Q: The target is a Zn-ribbon-containing protein from Methanopyri, or possibly one domain of it: MSLRCPRCGGPVRPSLDRLECEECEWSKELRSRPRKDTRLKWMKEYARRFLREEFDDCGVSEVIVRGPRGKGAGYLAATVYVDDHHKAIGKDGSRVKEVEEKLETLADELGVPPVRITVHPSSALGRR

The starting binder is a nanobody, numbered sequentially along its chain: QVQLQESGGGLVQPGGSLRLSCSASGSISSIYAMGWYRQALGKQRELVANILDNGSTYYIDSVKGRFTISRDNAKNMVYLQMNSLKPEDTAVYFCNAHVFYDDDYGDYEFYWGQGTQVTVSS

Computed backbone of the complex, before any changes:
Amino acid sequence: MSLRCPRCGGPVRPSLDRLECEECEWSKELRSRPRKDTRLKWMKEYARRFLREEFDDCGVSEVIVRGPRGKGAGYLAATVYVDDHHKAIGKDGSRVKEVEEKLETLADELGVPPVRITVHPSSALGRR
Amino acid sequence: QVQLQESGGGLVQPGGSLRLSCSASGSISSIYAMGWYRQALGKQRELVANILDNGSTYYIDSVKGRFTISRDNAKNMVYLQMNSLKPEDTAVYFCNAHVFYDDDYGDYEFYWGQGTQVTVSS
Repeated sequence: MSLRCPRCGGPVRPSLDRLECEECEWSKELRSRPRKDTRLKWMKEYARRFLREEFDDCGVSEVIVRGPRGKGAGYLAATVYVDDHHKAIGKDGSRVKEVEEKLETLADELGVPPVRITVHPSSALGRR
Repeated sequence: QVQLQESGGGLVQPGGSLRLSCSASGSISSIYAMGWYRQALGKQRELVANILDNGSTYYIDSVKGRFTISRDNAKNMVYLQMNSLKPEDTAVYFCNAHVFYDDDYGDYEFYWGQGTQVTVSS
């Protein structure tokens, strides 16, 4: 895991022109636009941590982010394994949609494919 | 590729001092920050201190005033002077490096040493 603050060890939010710590005042301006492979790596690492925190109340067993998948630019496939599947999905999938929208802002800023979330029961990992 | 090697750990009585050293080799020109984490038995690894390439330092509250991080850029060394050691400082201490490659800016990698044991016991 490489998005750690060099000052406090906390989580880092990336952008096209800077890295910013979410827990302290540390930031670093980027002198040139990061390469696409780097932006994809950052988006996956950020999404994995964000989803674990966002669904913490549902009992997260694992978060896996892969991709891009699909045709054209595609999407990043995030799979969230939780104990309380219903709570994570929300009525008519509303919670999943809201979380996808929050991640879409960063994905758009980084110029990478959007994240699509699939929620599974923790038992689907084949371990407990 | 950055390789880190710690030294200077050992057994010391409460109130004693130790100086940890960490040497860096490999792609060292891209190192942005170096520092120390520690892991006590049965606990999560925690930050202790960092020093950035511009000389700025950071310490967790529990070690402020007792520990001093410094670096020797000519030798690619980072030191942690640990004074007034307490039993709760007992842990494996890991050197770490944040690497920020000039060409990619986004290859923000995080490297660990193998660790060195510090034991503070009467």

Where do they meet?

A: Mostly on the target's loops, from S2 to G9, at W26 and from L30 to P34, with strand residues L19 and K28 and helical residues T38, K41 and W42 completing the site. The structures and binding effects described here are plausible, but they are computed, not measured.

Q: The opening round changes the binder's F to D at position 110, in CDR3. What happens?

A: F110 lies against the target's R4. The edit is predicted to stabilize the complex, and becomes part of the running best. D110 only grazes the target's S2 and R4, while the binder's F100 gains contact with W26 and its Y108 with S2. A negative charge near arginine may help, though such light contact explains little.

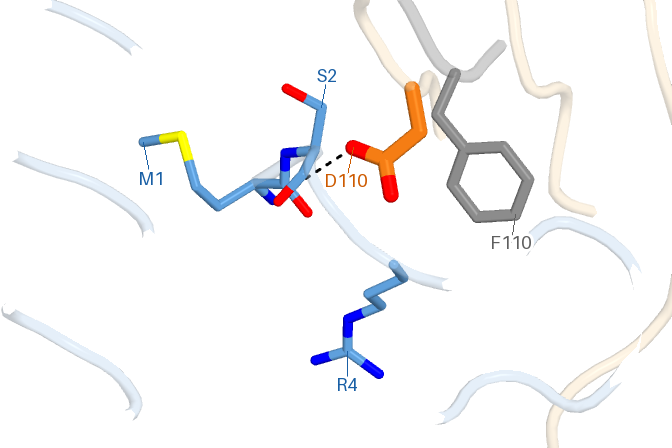
F110D beside the target's S2 and R4, with the old side chain gray, the new one orange and target residues blue. The close-ups each come from a single predicted structure, whose polar contacts are dashed; some don't hold up in repeat predictions, and the text doesn't count them.

Q: What about N to R at position 50 with Y to L at position 58?

A: In CDR2, N50 hydrogen-bonds to the target backbone at P6 and R7, and Y58 rests on R7 and C8. The pair is predicted to bind far worse and is dropped. No reliable pose emerges. A long, positive side chain may fit poorly near the target's R7, but either edit could be responsible.

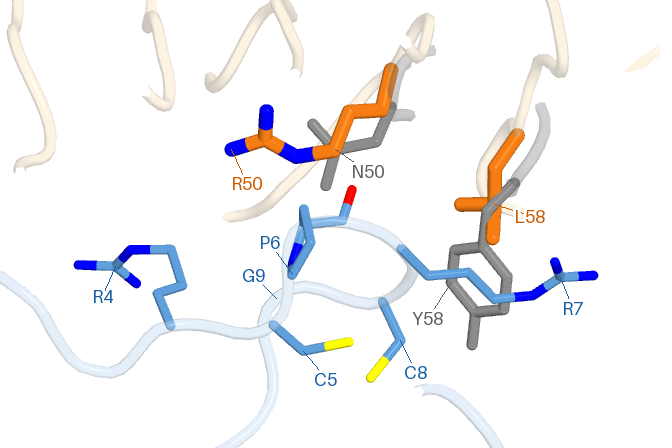
N50R and Y58L near the target's P6, R7 and C8.

Q: And Y to D at position 108?

A: This CDR3 tyrosine touches the target's S2 and L3 and hydrogen-bonds to the backbone of L3 and R4. Predicted binding is about the same, so the running best keeps Y108. The aspartate bonds to S2, including its backbone, perhaps making up for the lost contacts.

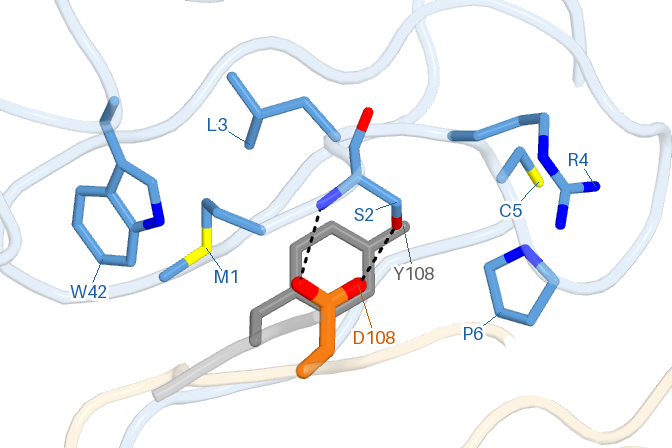
Y108D beside the target's S2, L3 and R4.

Q: How does N to E at position 50 fare on its own?

A: It replaces the amide that bonds to the target's P6 and R7 backbone. It is predicted to destabilize the complex severely, and N50 stays. The variant has no dependable pose. Since both longer, charged replacements fare badly, this spot probably suits a compact, neutral hydrogen-bonding group.

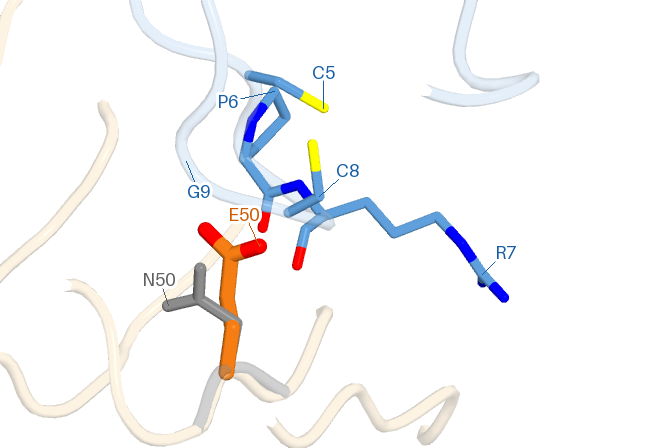
N50E laid onto the earlier design's pose, near the target's P6 and R7.

Q: Take Y to T at position 105 together with Y to H at position 108.

A: In the running best, CDR3's Y105 leans on the target's R31, while Y108 holds the stretch from S2 to R4. This design is predicted to bind much more tightly, and both edits carry forward. T105 settles against the target's S32 and P34, and H108 touches M1 and bonds to the S2 backbone. The binder's D104 now meets R31, with a backbone-to-backbone hydrogen bond, and its W112 reaches R4. Smaller side chains may let CDR3 sit closer, though neither edit can be credited alone.

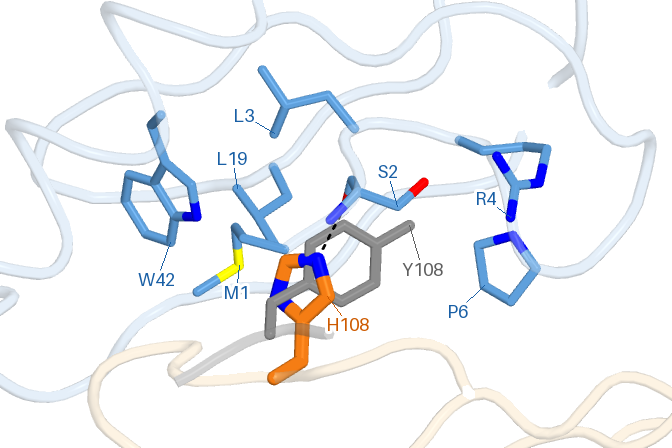
Y108H near the target's M1, S2 and L3.

Q: What if T goes back to Y at position 105, with D to Y at position 110?

A: T105 sits on the target's S32 and P34, and D110 by now hydrogen-bonds to S2 and forms a salt bridge with R4. Much weaker binding is predicted, so both edits are discarded. With no trustworthy pose, bulk at 105 and lost charge at 110 both remain suspects.

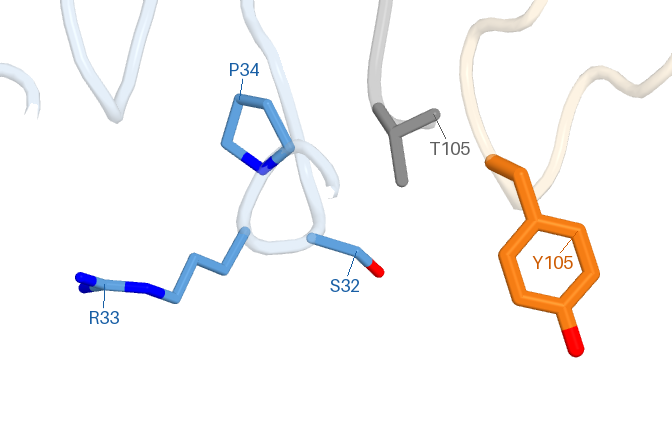
T105Y laid onto the earlier design's pose, beside the target's S32, R33 and P34.

Q: What does Y to F at position 32 do?

A: Y32, in CDR1, contacts the target's P6 and W26 and hydrogen-bonds to W26. The variant is predicted to bind worse, and tyrosine stays. F32 keeps P6 but loses W26, although the binder's H108 picks up W42. The hydroxyl probably helps hold an aromatic ring here against W26.

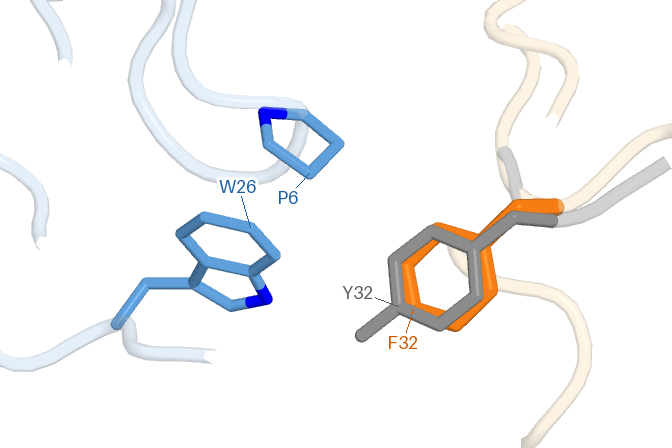
Y32F beside the target's P6 and W26.

Q: How about F to Y at position 100 with D to Q at position 110?

A: F100, in CDR3, nestles among the target's L19, W26 and K28, and D110 pairs with R4. Together the edits are predicted to destabilize the complex greatly, and neither is kept. No convincing pose is found. A hydroxyl may be unwelcome in that largely nonpolar patch, and glutamine cannot form a salt bridge, but the two effects can't be separated.

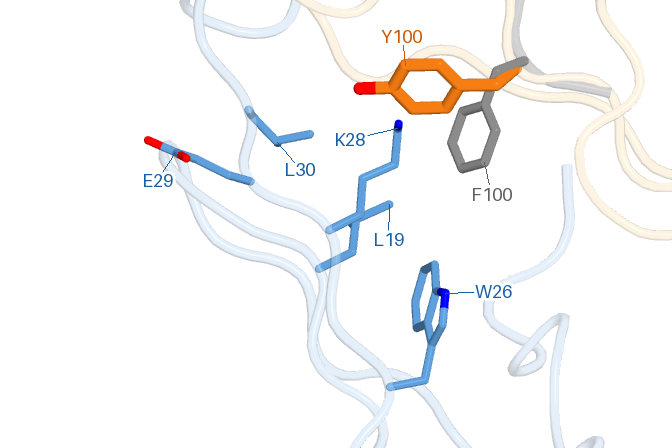
F100Y laid onto the earlier design's pose, near the target's L19, W26 and K28.

Q: And H to F at position 98?

A: H98, in CDR3, rests on the target's P6. With phenylalanine the design is predicted to bind more tightly, making it the running best. F98 still lies on P6; the binder's D104 gains a salt bridge with R31, and its F100 loses L19. A nonpolar ring likely suits proline better than histidine does.

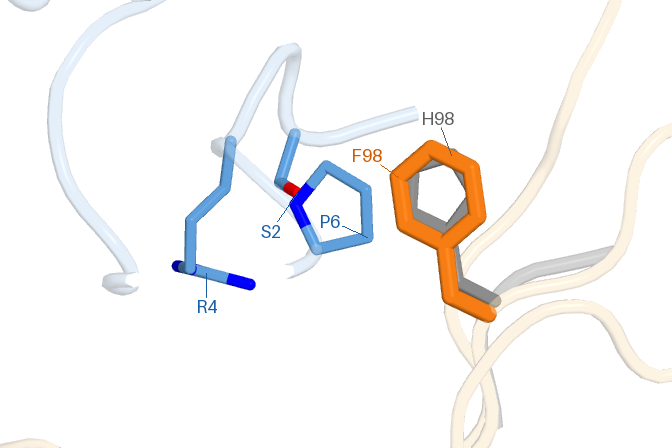
H98F near the target's R4 and P6.

Q: Suppose F goes to W at position 98, and H to Y at position 108.

A: F98 covers the target's P6, while H108 now only brushes M1, L3, L19 and W42. This combination is predicted to bind far more weakly and is set aside. W98 touches P6 and W26, and Y108 touches L3 and bonds to the S2 backbone. The binder gains other contacts with M1 and R33, though its E109 loses a bond to the M1 backbone. These contacts don't account for so large a drop.

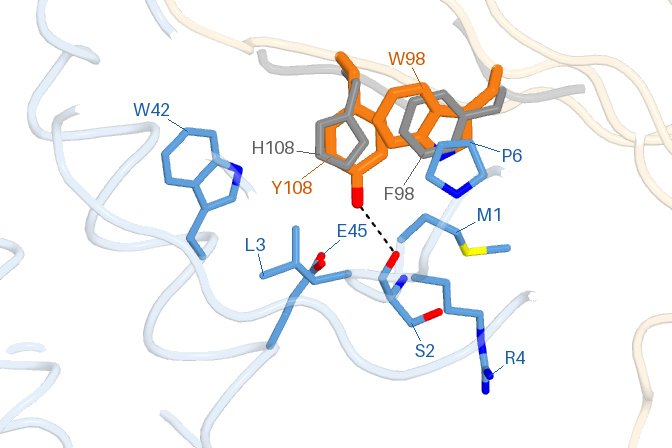
F98W and H108Y near the target's S2, L3 and P6.

Q: What comes of F to W at position 100 with D to E at position 103?

A: F100 currently touches the target's W26 and K28, and D103, also in CDR3, forms a salt bridge with K28. The pair is predicted to bind better, and both join the running best. W100 spans L19, W26 and K28, E103 keeps the bridge while also lying along K28, and the binder's T105 reaches R33. A broader ring and a longer acid may fill this patch more fully, though their shares are unknown.

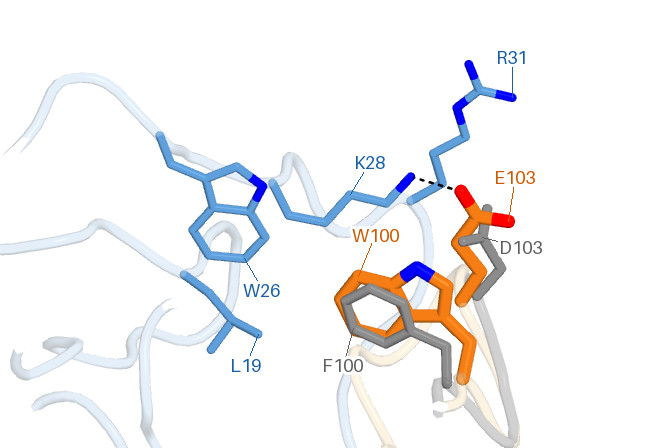
F100W and D103E beside the target's L19, W26 and K28.

Q: What about F to L at position 98 with G to R at position 106?

A: F98 lies on the target's P6, and CDR3's G106 just skims L19, L30 and W42. A large destabilization of the complex is predicted, so the running best stands. The variant finds no credible pose. Either losing the ring or crowding the glycine's space could be the cause.

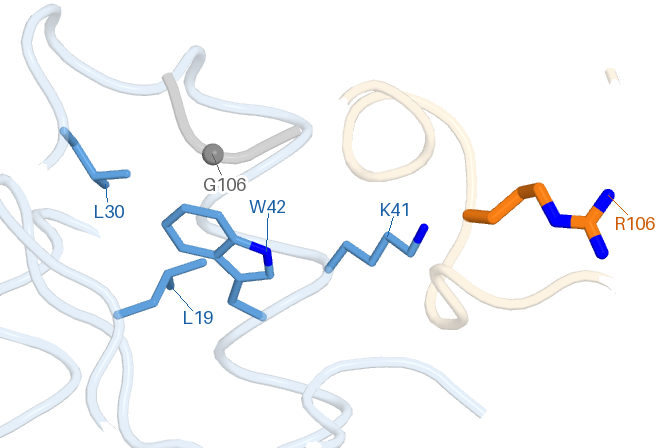
G106R laid onto the earlier design's pose, near the target's L19, L30 and W42.

Q: And G to E at position 106 alone?

A: The starting point is the same glycine, lightly touching the target's L19, L30 and W42. Glutamate is predicted to bind much worse and is not kept. Again the pose is unresolved. A charged side chain may be hard to accommodate among those nonpolar neighbors.

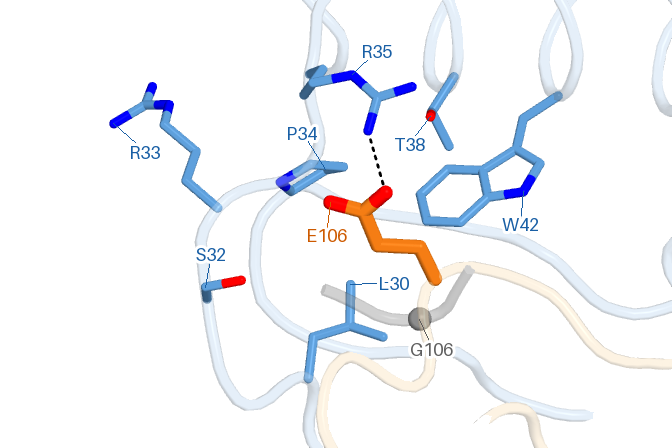
G106E near the target's L30, T38 and W42.

Q: Then G to D at position 106?

A: This puts a shorter acid beside the same three target residues. It is predicted to bind far more weakly, and glycine remains. D106 touches the target's L30 and bonds to the R31 backbone, but the binder's W100 loses W26 and its E103 loses K28, salt bridge included. CDR3 may need glycine's small size or flexibility, although only charged replacements have been tried.

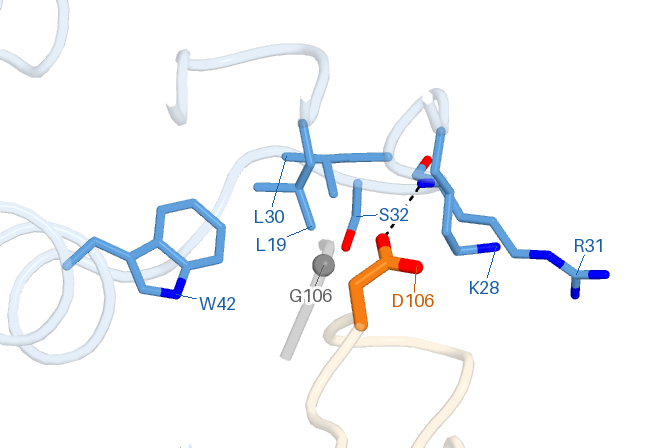
G106D near the target's K28, L30 and R31.

Q: What happens with Y to R at position 32 and F to Y at position 98?

A: Both rings touch the target's P6, and Y32 also contacts and bonds to W26. The edits are predicted to destabilize the complex sharply, so neither carries forward. R32 makes no lasting contact, Y98 touches R4 and P6, and the binder's E103 no longer lies along K28. Losing the contacts at 32 may matter, but the added hydroxyl at 98 could too.

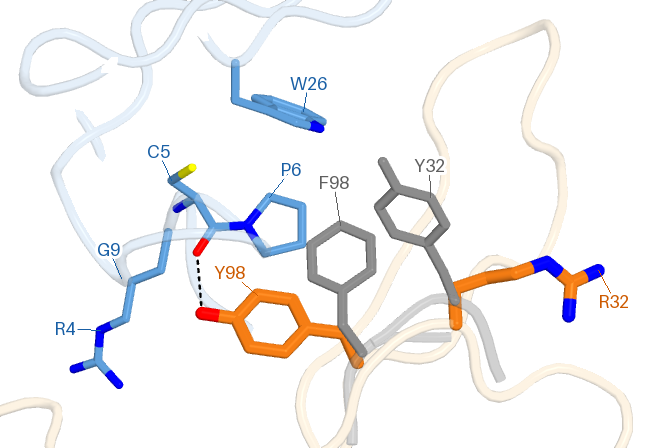
Y32R and F98Y near the target's R4, P6 and W26.

Q: And Y to L at position 32?

A: Against tyrosine, with its hold on the target's P6 and W26, leucine is predicted to bind about equally well, and the running best keeps Y32. L32 touches only P6, but the binder's A33 joins it there and H108 gains a backbone hydrogen bond to K41. These gains may compensate, so the W26 bond appears dispensable.

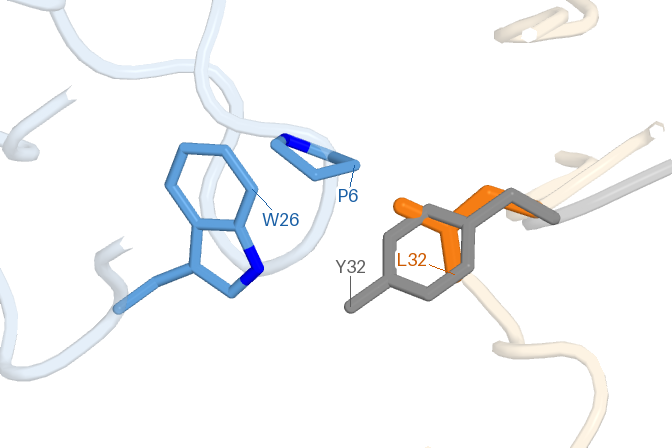
Y32L beside the target's P6 and W26.

Q: Which design is best overall?

A: The one from round 11, predicted to bind far better than the start, with a confidently modelled interface. It carries F to D at position 110, Y to T at 105, Y to H at 108, H to F at 98, F to W at 100 and D to E at 103: QVQLQESGGGLVQPGGSLRLSCSASGSISSIYAMGWYRQALGKQRELVANILDNGSTYYIDSVKGRFTISRDNAKNMVYLQMNSLKPEDTAVYFCNAFVWYDEDTGDHEDYWGQGTQVTVSS

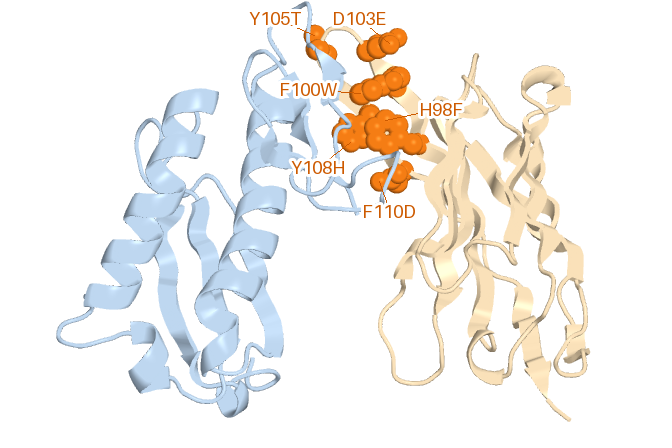
The whole final complex, with the target pale blue, the binder pale orange and side chains that differ from the start as orange spheres.

Q: What does this target want from a binder?

A: The predictions favor nonpolar cover for the target's P6, from the binder's F98, L52 and Y32, with leucine tolerated at 32. They favor a compact amide at binder position 50 for the backbone of P6 and R7, with Y58 and L47 against the neighboring C8. A broad aromatic at 100 suits the target's L19, W26 and K28. Binder acids at 103, 109 and 110 pair with the target's K28, K41 and R4, while D104 and a small T105 follow the loop from R31 to P34. Position 108 seems less particular.

The predictions argue against charge at binder positions 50 and 106, and against phenylalanine at 32. Giving up the acid at 110 or the phenylalanine at 98 also looks risky, though that evidence comes only from paired edits.